The binding site on this archaeal MarR family transcriptional regulator posed a mixed chemical problem: a partner had to cover exposed hydrophobic side chains while accommodating the carboxylates and backbone groups around them. All structures were computed, and whether a replacement raised, lowered or preserved binding was likewise calculated rather than measured.

Target sequence: MVELIREEFEILWNIEEGNGIPEGLFALLDYSLEDIKNTFVLLHKHGLIELETSGEFWSAKTTEKAKELYSQYDQWIP

Starting 70-residue helical minibinder: SREELREARRELRELRQEANQEIERLRESGEYTEENIQRVKERNIDKFAELKEKVRELKERVREEEAAAQ

Design 1 combined the binder replacements K41H and K59E. K41 had hydrogen-bonded to the target backbone at F26 and L29, and K59 at I77. The pair made the binder bind far worse in prediction. No reliable complex emerged, perhaps because neither new side chain could reproduce lysine's long-reaching hydrogen bonds.

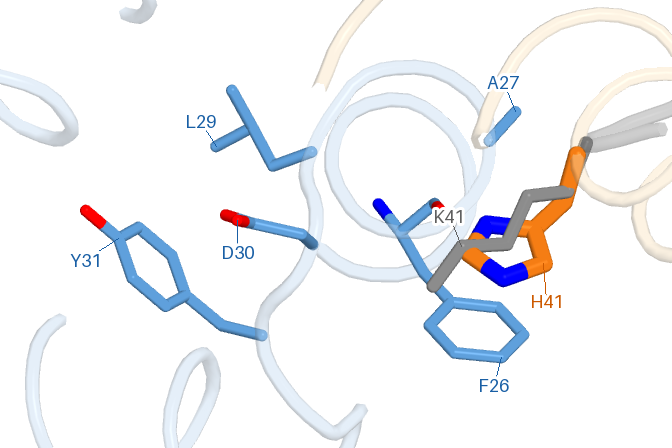
K41H is shown with the old side chain gray, the new one orange, and target F26, A27, L29 and D30 blue. These views use one predicted model apiece and draw its polar contacts as dashes; the discussion ignores those that don't recur across predictions.

Design 2 carried R9W and I23N. R9 had grazed target P78, and I23 had rested against target E23. Introduced together, they gave a severely compromised predicted affinity. The binder could not be placed with confidence, leaving no contacts to explain the loss.

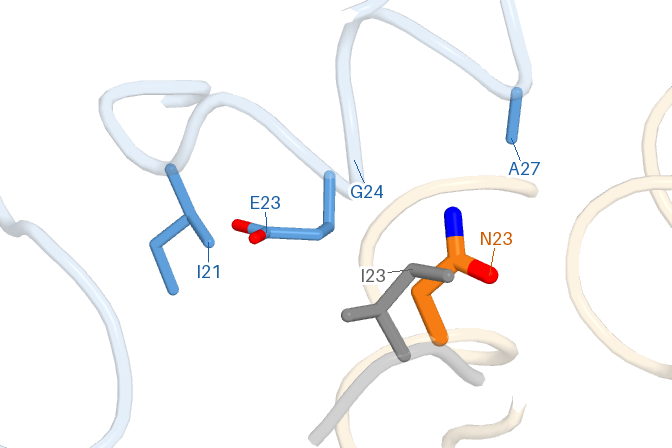
I23N is shown with target I21, E23, G24 and A27.

Design 3 paired A19P, at a contact with target L28, with K41Y, at the lysine lying over target F26 and A27. Scoring suggested much poorer binding. No dependable binding mode was found; proline may have distorted the first helix, and tyrosine may have fitted the lysine's site badly.

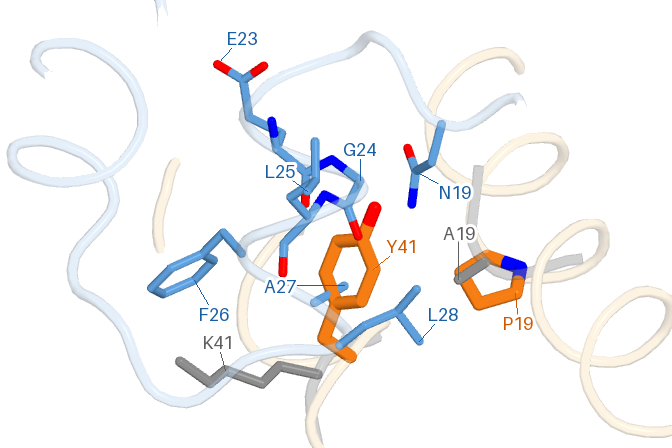
K41Y and A19P are overlaid on the earlier pose, with target F26, A27 and L28.

Design 4 introduced R27Y and F48H. R27 had touched target I21 and F57 and formed a salt bridge with E23; F48 had covered target L28 and L29. The pair was predicted to render the binder more potent. Y27 hydrogen-bonded to target E23 and lay against E56 and F57, while H48 hydrogen-bonded to the target L28 backbone. Either ring may have helped by combining packing with a polar contact. This became the working design.

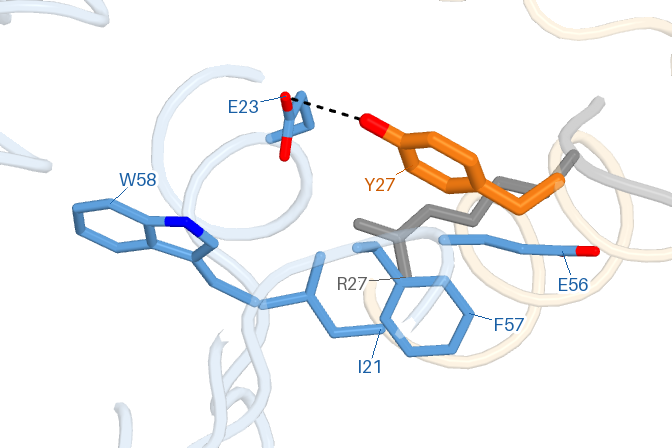
R27Y is shown with target I21, E23, E56 and F57.

Design 5 carried N20V and Y27F. N20 had hydrogen-bonded to the target backbone at G20 and I21, and Y27 to target E23. With these replacements, predicted affinity fell sharply. V20 touched target N19 and I21, F27 kept only F57, and binder R16 and Q17 lost polar contacts with target E17. Branched valine may have sat poorly against the target loop, although the missing hydroxyl could also have contributed.

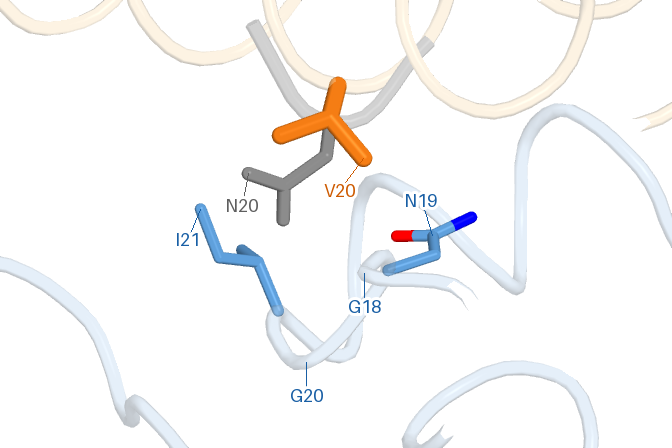
N20V is shown with target G18, N19, G20 and I21.

Design 6 combined R13E, at a contact with target E17, with H48F, at the hydrogen bond to target L28. Together they greatly weakened modelled binding. F48 covered target L28 and L29 without that bond, and E13 lay near target E17, where like charges probably repelled.

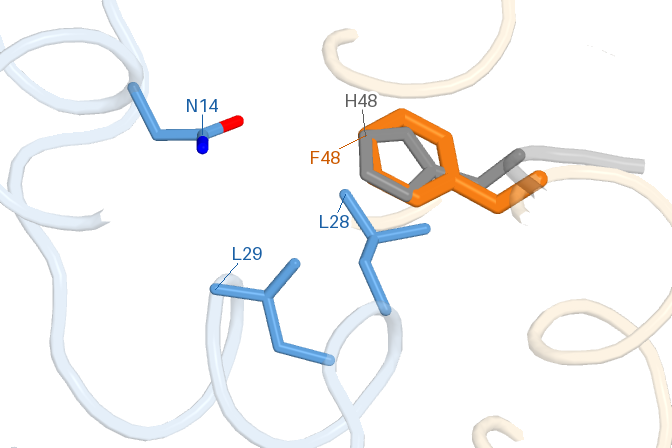
H48F is shown with target N14, L28 and L29.

Design 7 introduced E24R and Y27M. Both old residues had touched target F57, and Y27 also E23 and E56. The binder was predicted to bind far worse. R24 shifted to target I21, and M27 touched I21, E23 and F57. Binder Q17 and N20 lost hydrogen bonds to the target backbone, suggesting that the first helix sat differently.

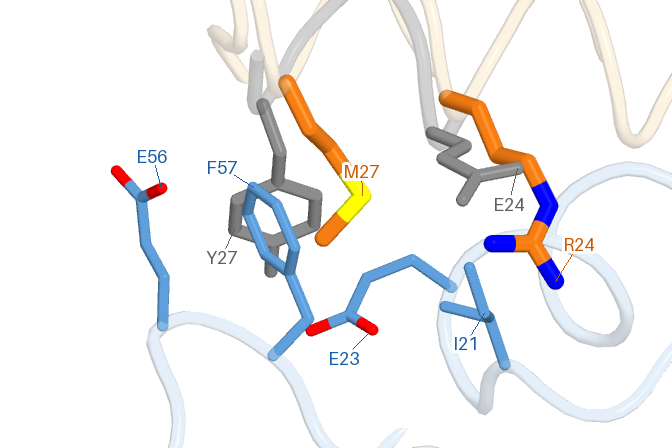
Y27M and E24R are shown with target I21, E23, E56 and F57.

Design 8 paired I45H with H48R. I45 had spanned target L28, L29 and D30, and H48 had met L28. The resulting computed affinity was badly compromised. No trustworthy complex formed, plausibly because larger polar groups suited these leucines poorly.

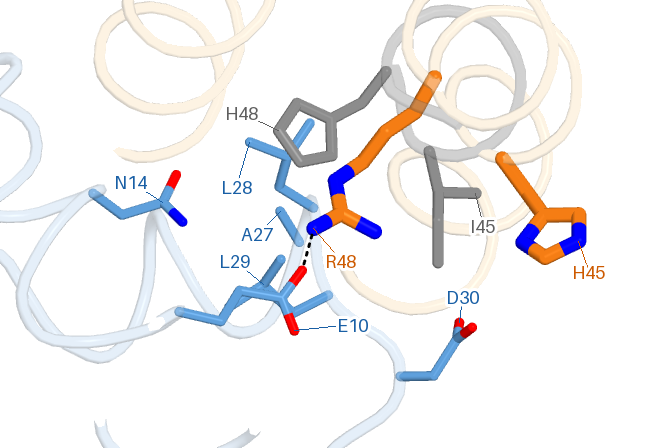
H48R and I45H are shown with target N14, L28, L29 and D30.

Design 9 carried N20G and K41R. N20 had engaged the target loop from G18 to I21, and K41 the target backbone at F26 and L29. Scoring suggested better binding. R41 kept the lysine's hydrogen bonds and added a salt bridge to target D30. Binder G20 only brushed the loop, but may have made room for a new backbone hydrogen bond between binder R16 and target N19. Both replacements entered the working design.

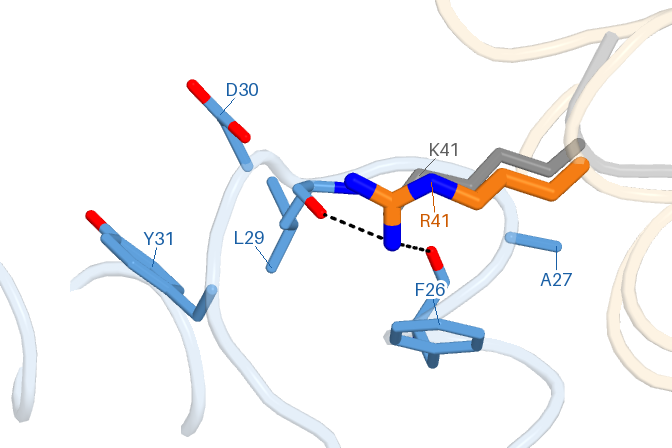
K41R is shown with target F26, A27, L29 and D30.

Design 10 combined Y27Q and N44Q. Y27 had rested on target F57, and N44 had scarcely reached target A27 and L28. The pair was expected to leave the binder far less potent. Both glutamines retained those contacts, so the cause was unclear, though binder I23 and V40 lost target I21 and A27, respectively.

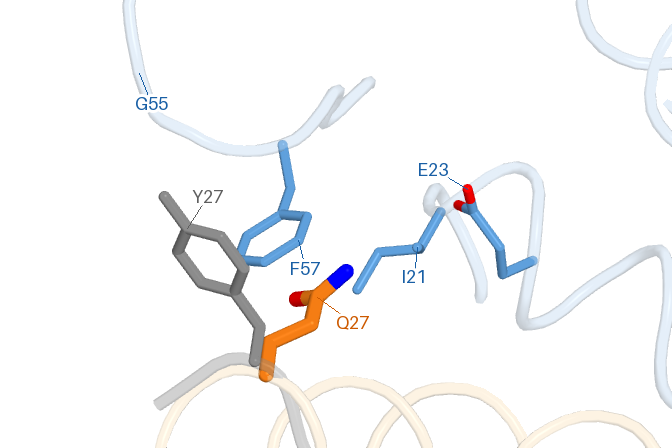
Y27Q is shown with target I21, E23 and F57.

Design 11 introduced R41K, at the salt bridge to target D30, and I45A, over target L28 and L29. With these, predicted affinity dropped steeply. K41 kept its hydrogen bonds but not the salt bridge, and A45 made no stable contact. Both losses probably mattered.

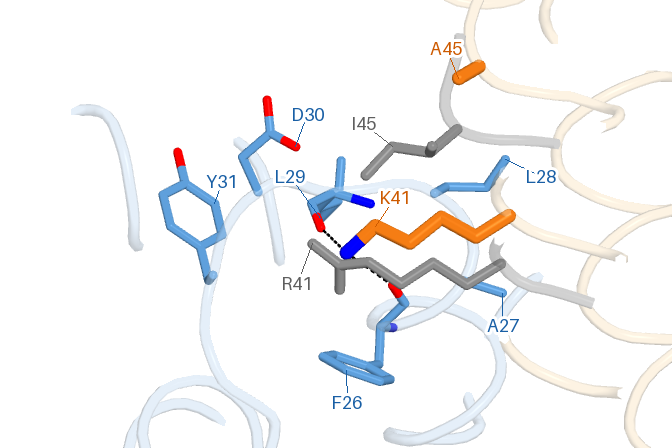
R41K and I45A are shown with target F26, L28, L29 and D30.

Design 12 carried E14D and G20A. E14 had made no lasting contact, and binder G20 had skimmed target N19, I21 and G24. The pair left modelled binding essentially as it was. D14 remained unengaged and A20 touched target N19, suggesting room for a methyl group. Neither was retained.

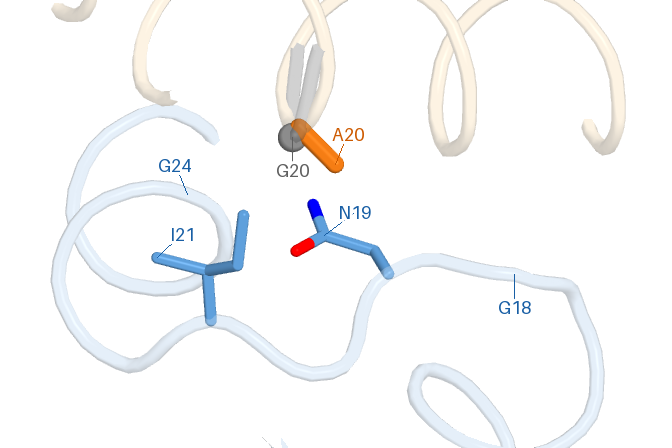
G20A is shown with target G18, N19, I21 and G24.

Design 13 reversed charges through R13E and R41E, at arginines that had contacted target E17 and D30, respectively. This made predicted binding far worse. No credible placement remained, probably because the glutamates were repelled by the acidic surface.

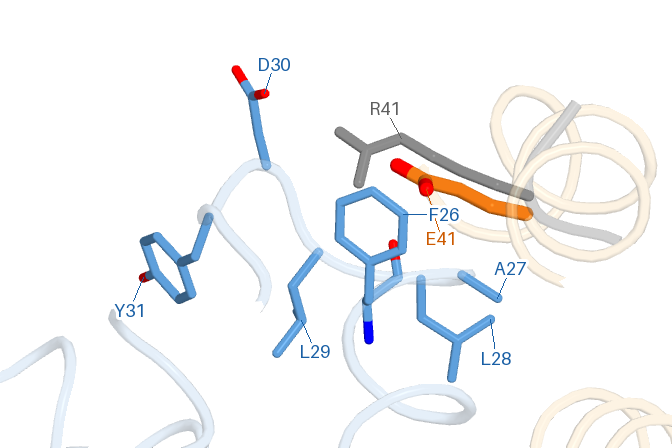
R41E is overlaid on the earlier pose, with target F26, L29 and D30.

Design 14 introduced A19K and H48N, both at contacts with target L28. They gave a strongly compromised computed affinity. The binding mode was unresolved; lysine may have crowded the leucine, and asparagine may have covered it poorly.

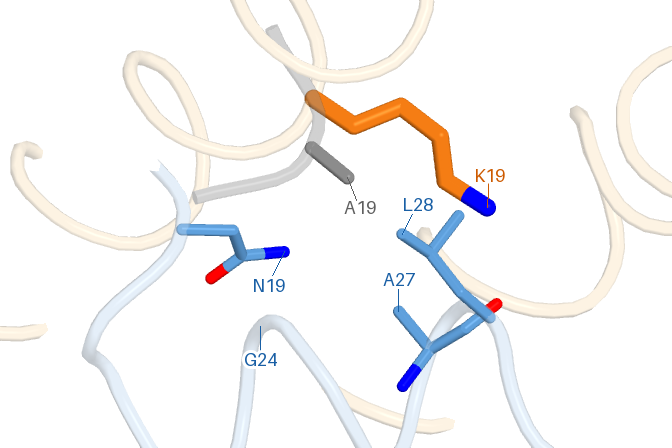
A19K is overlaid on the earlier pose, with target N19, G24, A27 and L28.

Design 15 paired Y32F with V55A. Y32, in the binder's loop, had hydrogen-bonded to target E23 and touched F57; V55 had met target P78. Scoring pointed to better binding. F32 lost the hydrogen bond but lay against target E23, E56 and F57, and A55 still touched P78. These contacts did not clearly explain the gain. Both replacements joined the working design.

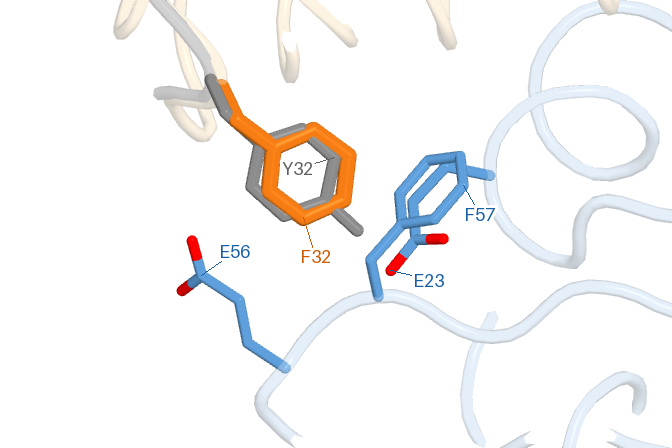
Y32F is shown with target E23, E56 and F57.

Design 16 carried R9L and E24R. R9 had hydrogen-bonded to the target P78 backbone, and E24 had touched target F57. The binder was predicted to be about equally potent. L9 rested on target P78, while R24 touched target I21 and F57 and hydrogen-bonded to S59. Gains and losses may have balanced, and neither replacement was kept.

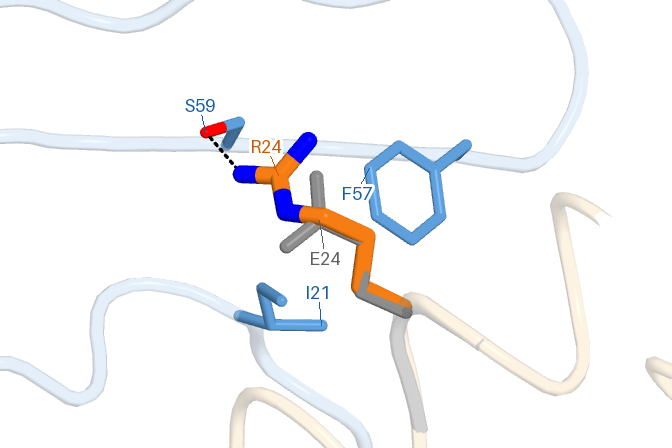
E24R is shown with target I21, F57 and S59.

Design 17 combined F32Y, against target E23, E56 and F57, with A55S, against target P78. Predicted affinity stayed about where it was. Y32 hydrogen-bonded to target E23 and S55 to the P78 backbone, perhaps only repaying the cost of taking their hydroxyls out of water. The working design was unchanged.

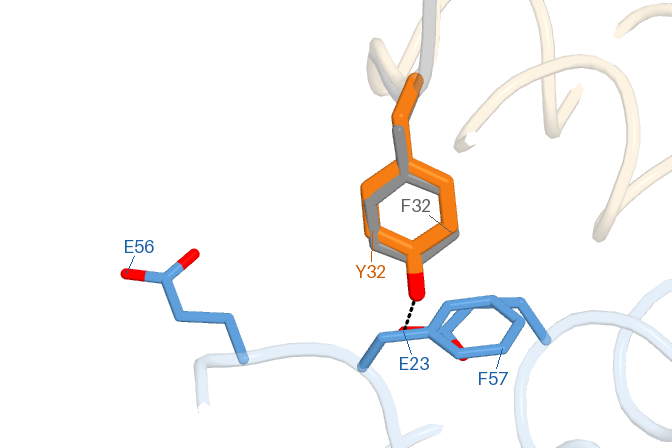
F32Y is shown with target E23, E56 and F57.

Design 15 was the best overall. It carried N20G, R27Y, Y32F, K41R, F48H and V55A, and was predicted to bind far better than the starting binder, through a confidently modelled interface.

Final sequence: SREELREARRELRELRQEAGQEIERLYESGEFTEENIQRVRERNIDKHAELKEKARELKERVREEEAAAQ

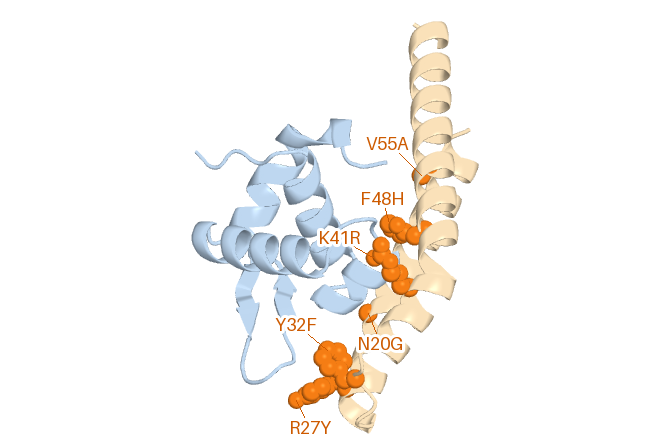
The final complex is shown with the target pale blue, the binder pale orange, and side chains differing from the start as orange spheres.

Because replacements came in pairs, preferences at individual positions remained inferences. Along the binder's second helix, the predictions favored arginine at 41 to reach the target backbone and D30, hydrophobic isoleucine at 45 over target L28 and L29, and histidine at 48 to both cover and hydrogen-bond L28. Near target F57, they favored tyrosine at binder position 27 and either phenylalanine or tyrosine at 32. Small residues suited binder positions 19, 20 and 55, while basic R13, R16, K52 and K59 complemented target E17, E10 and D74. Binder positions 9, 14 and 24 tolerated some change. The predictions disfavored designs with acidic residues at 13, 41 or 59, proline or lysine at 19, valine at 20, or loss of the binder's Y27, I45 or H48.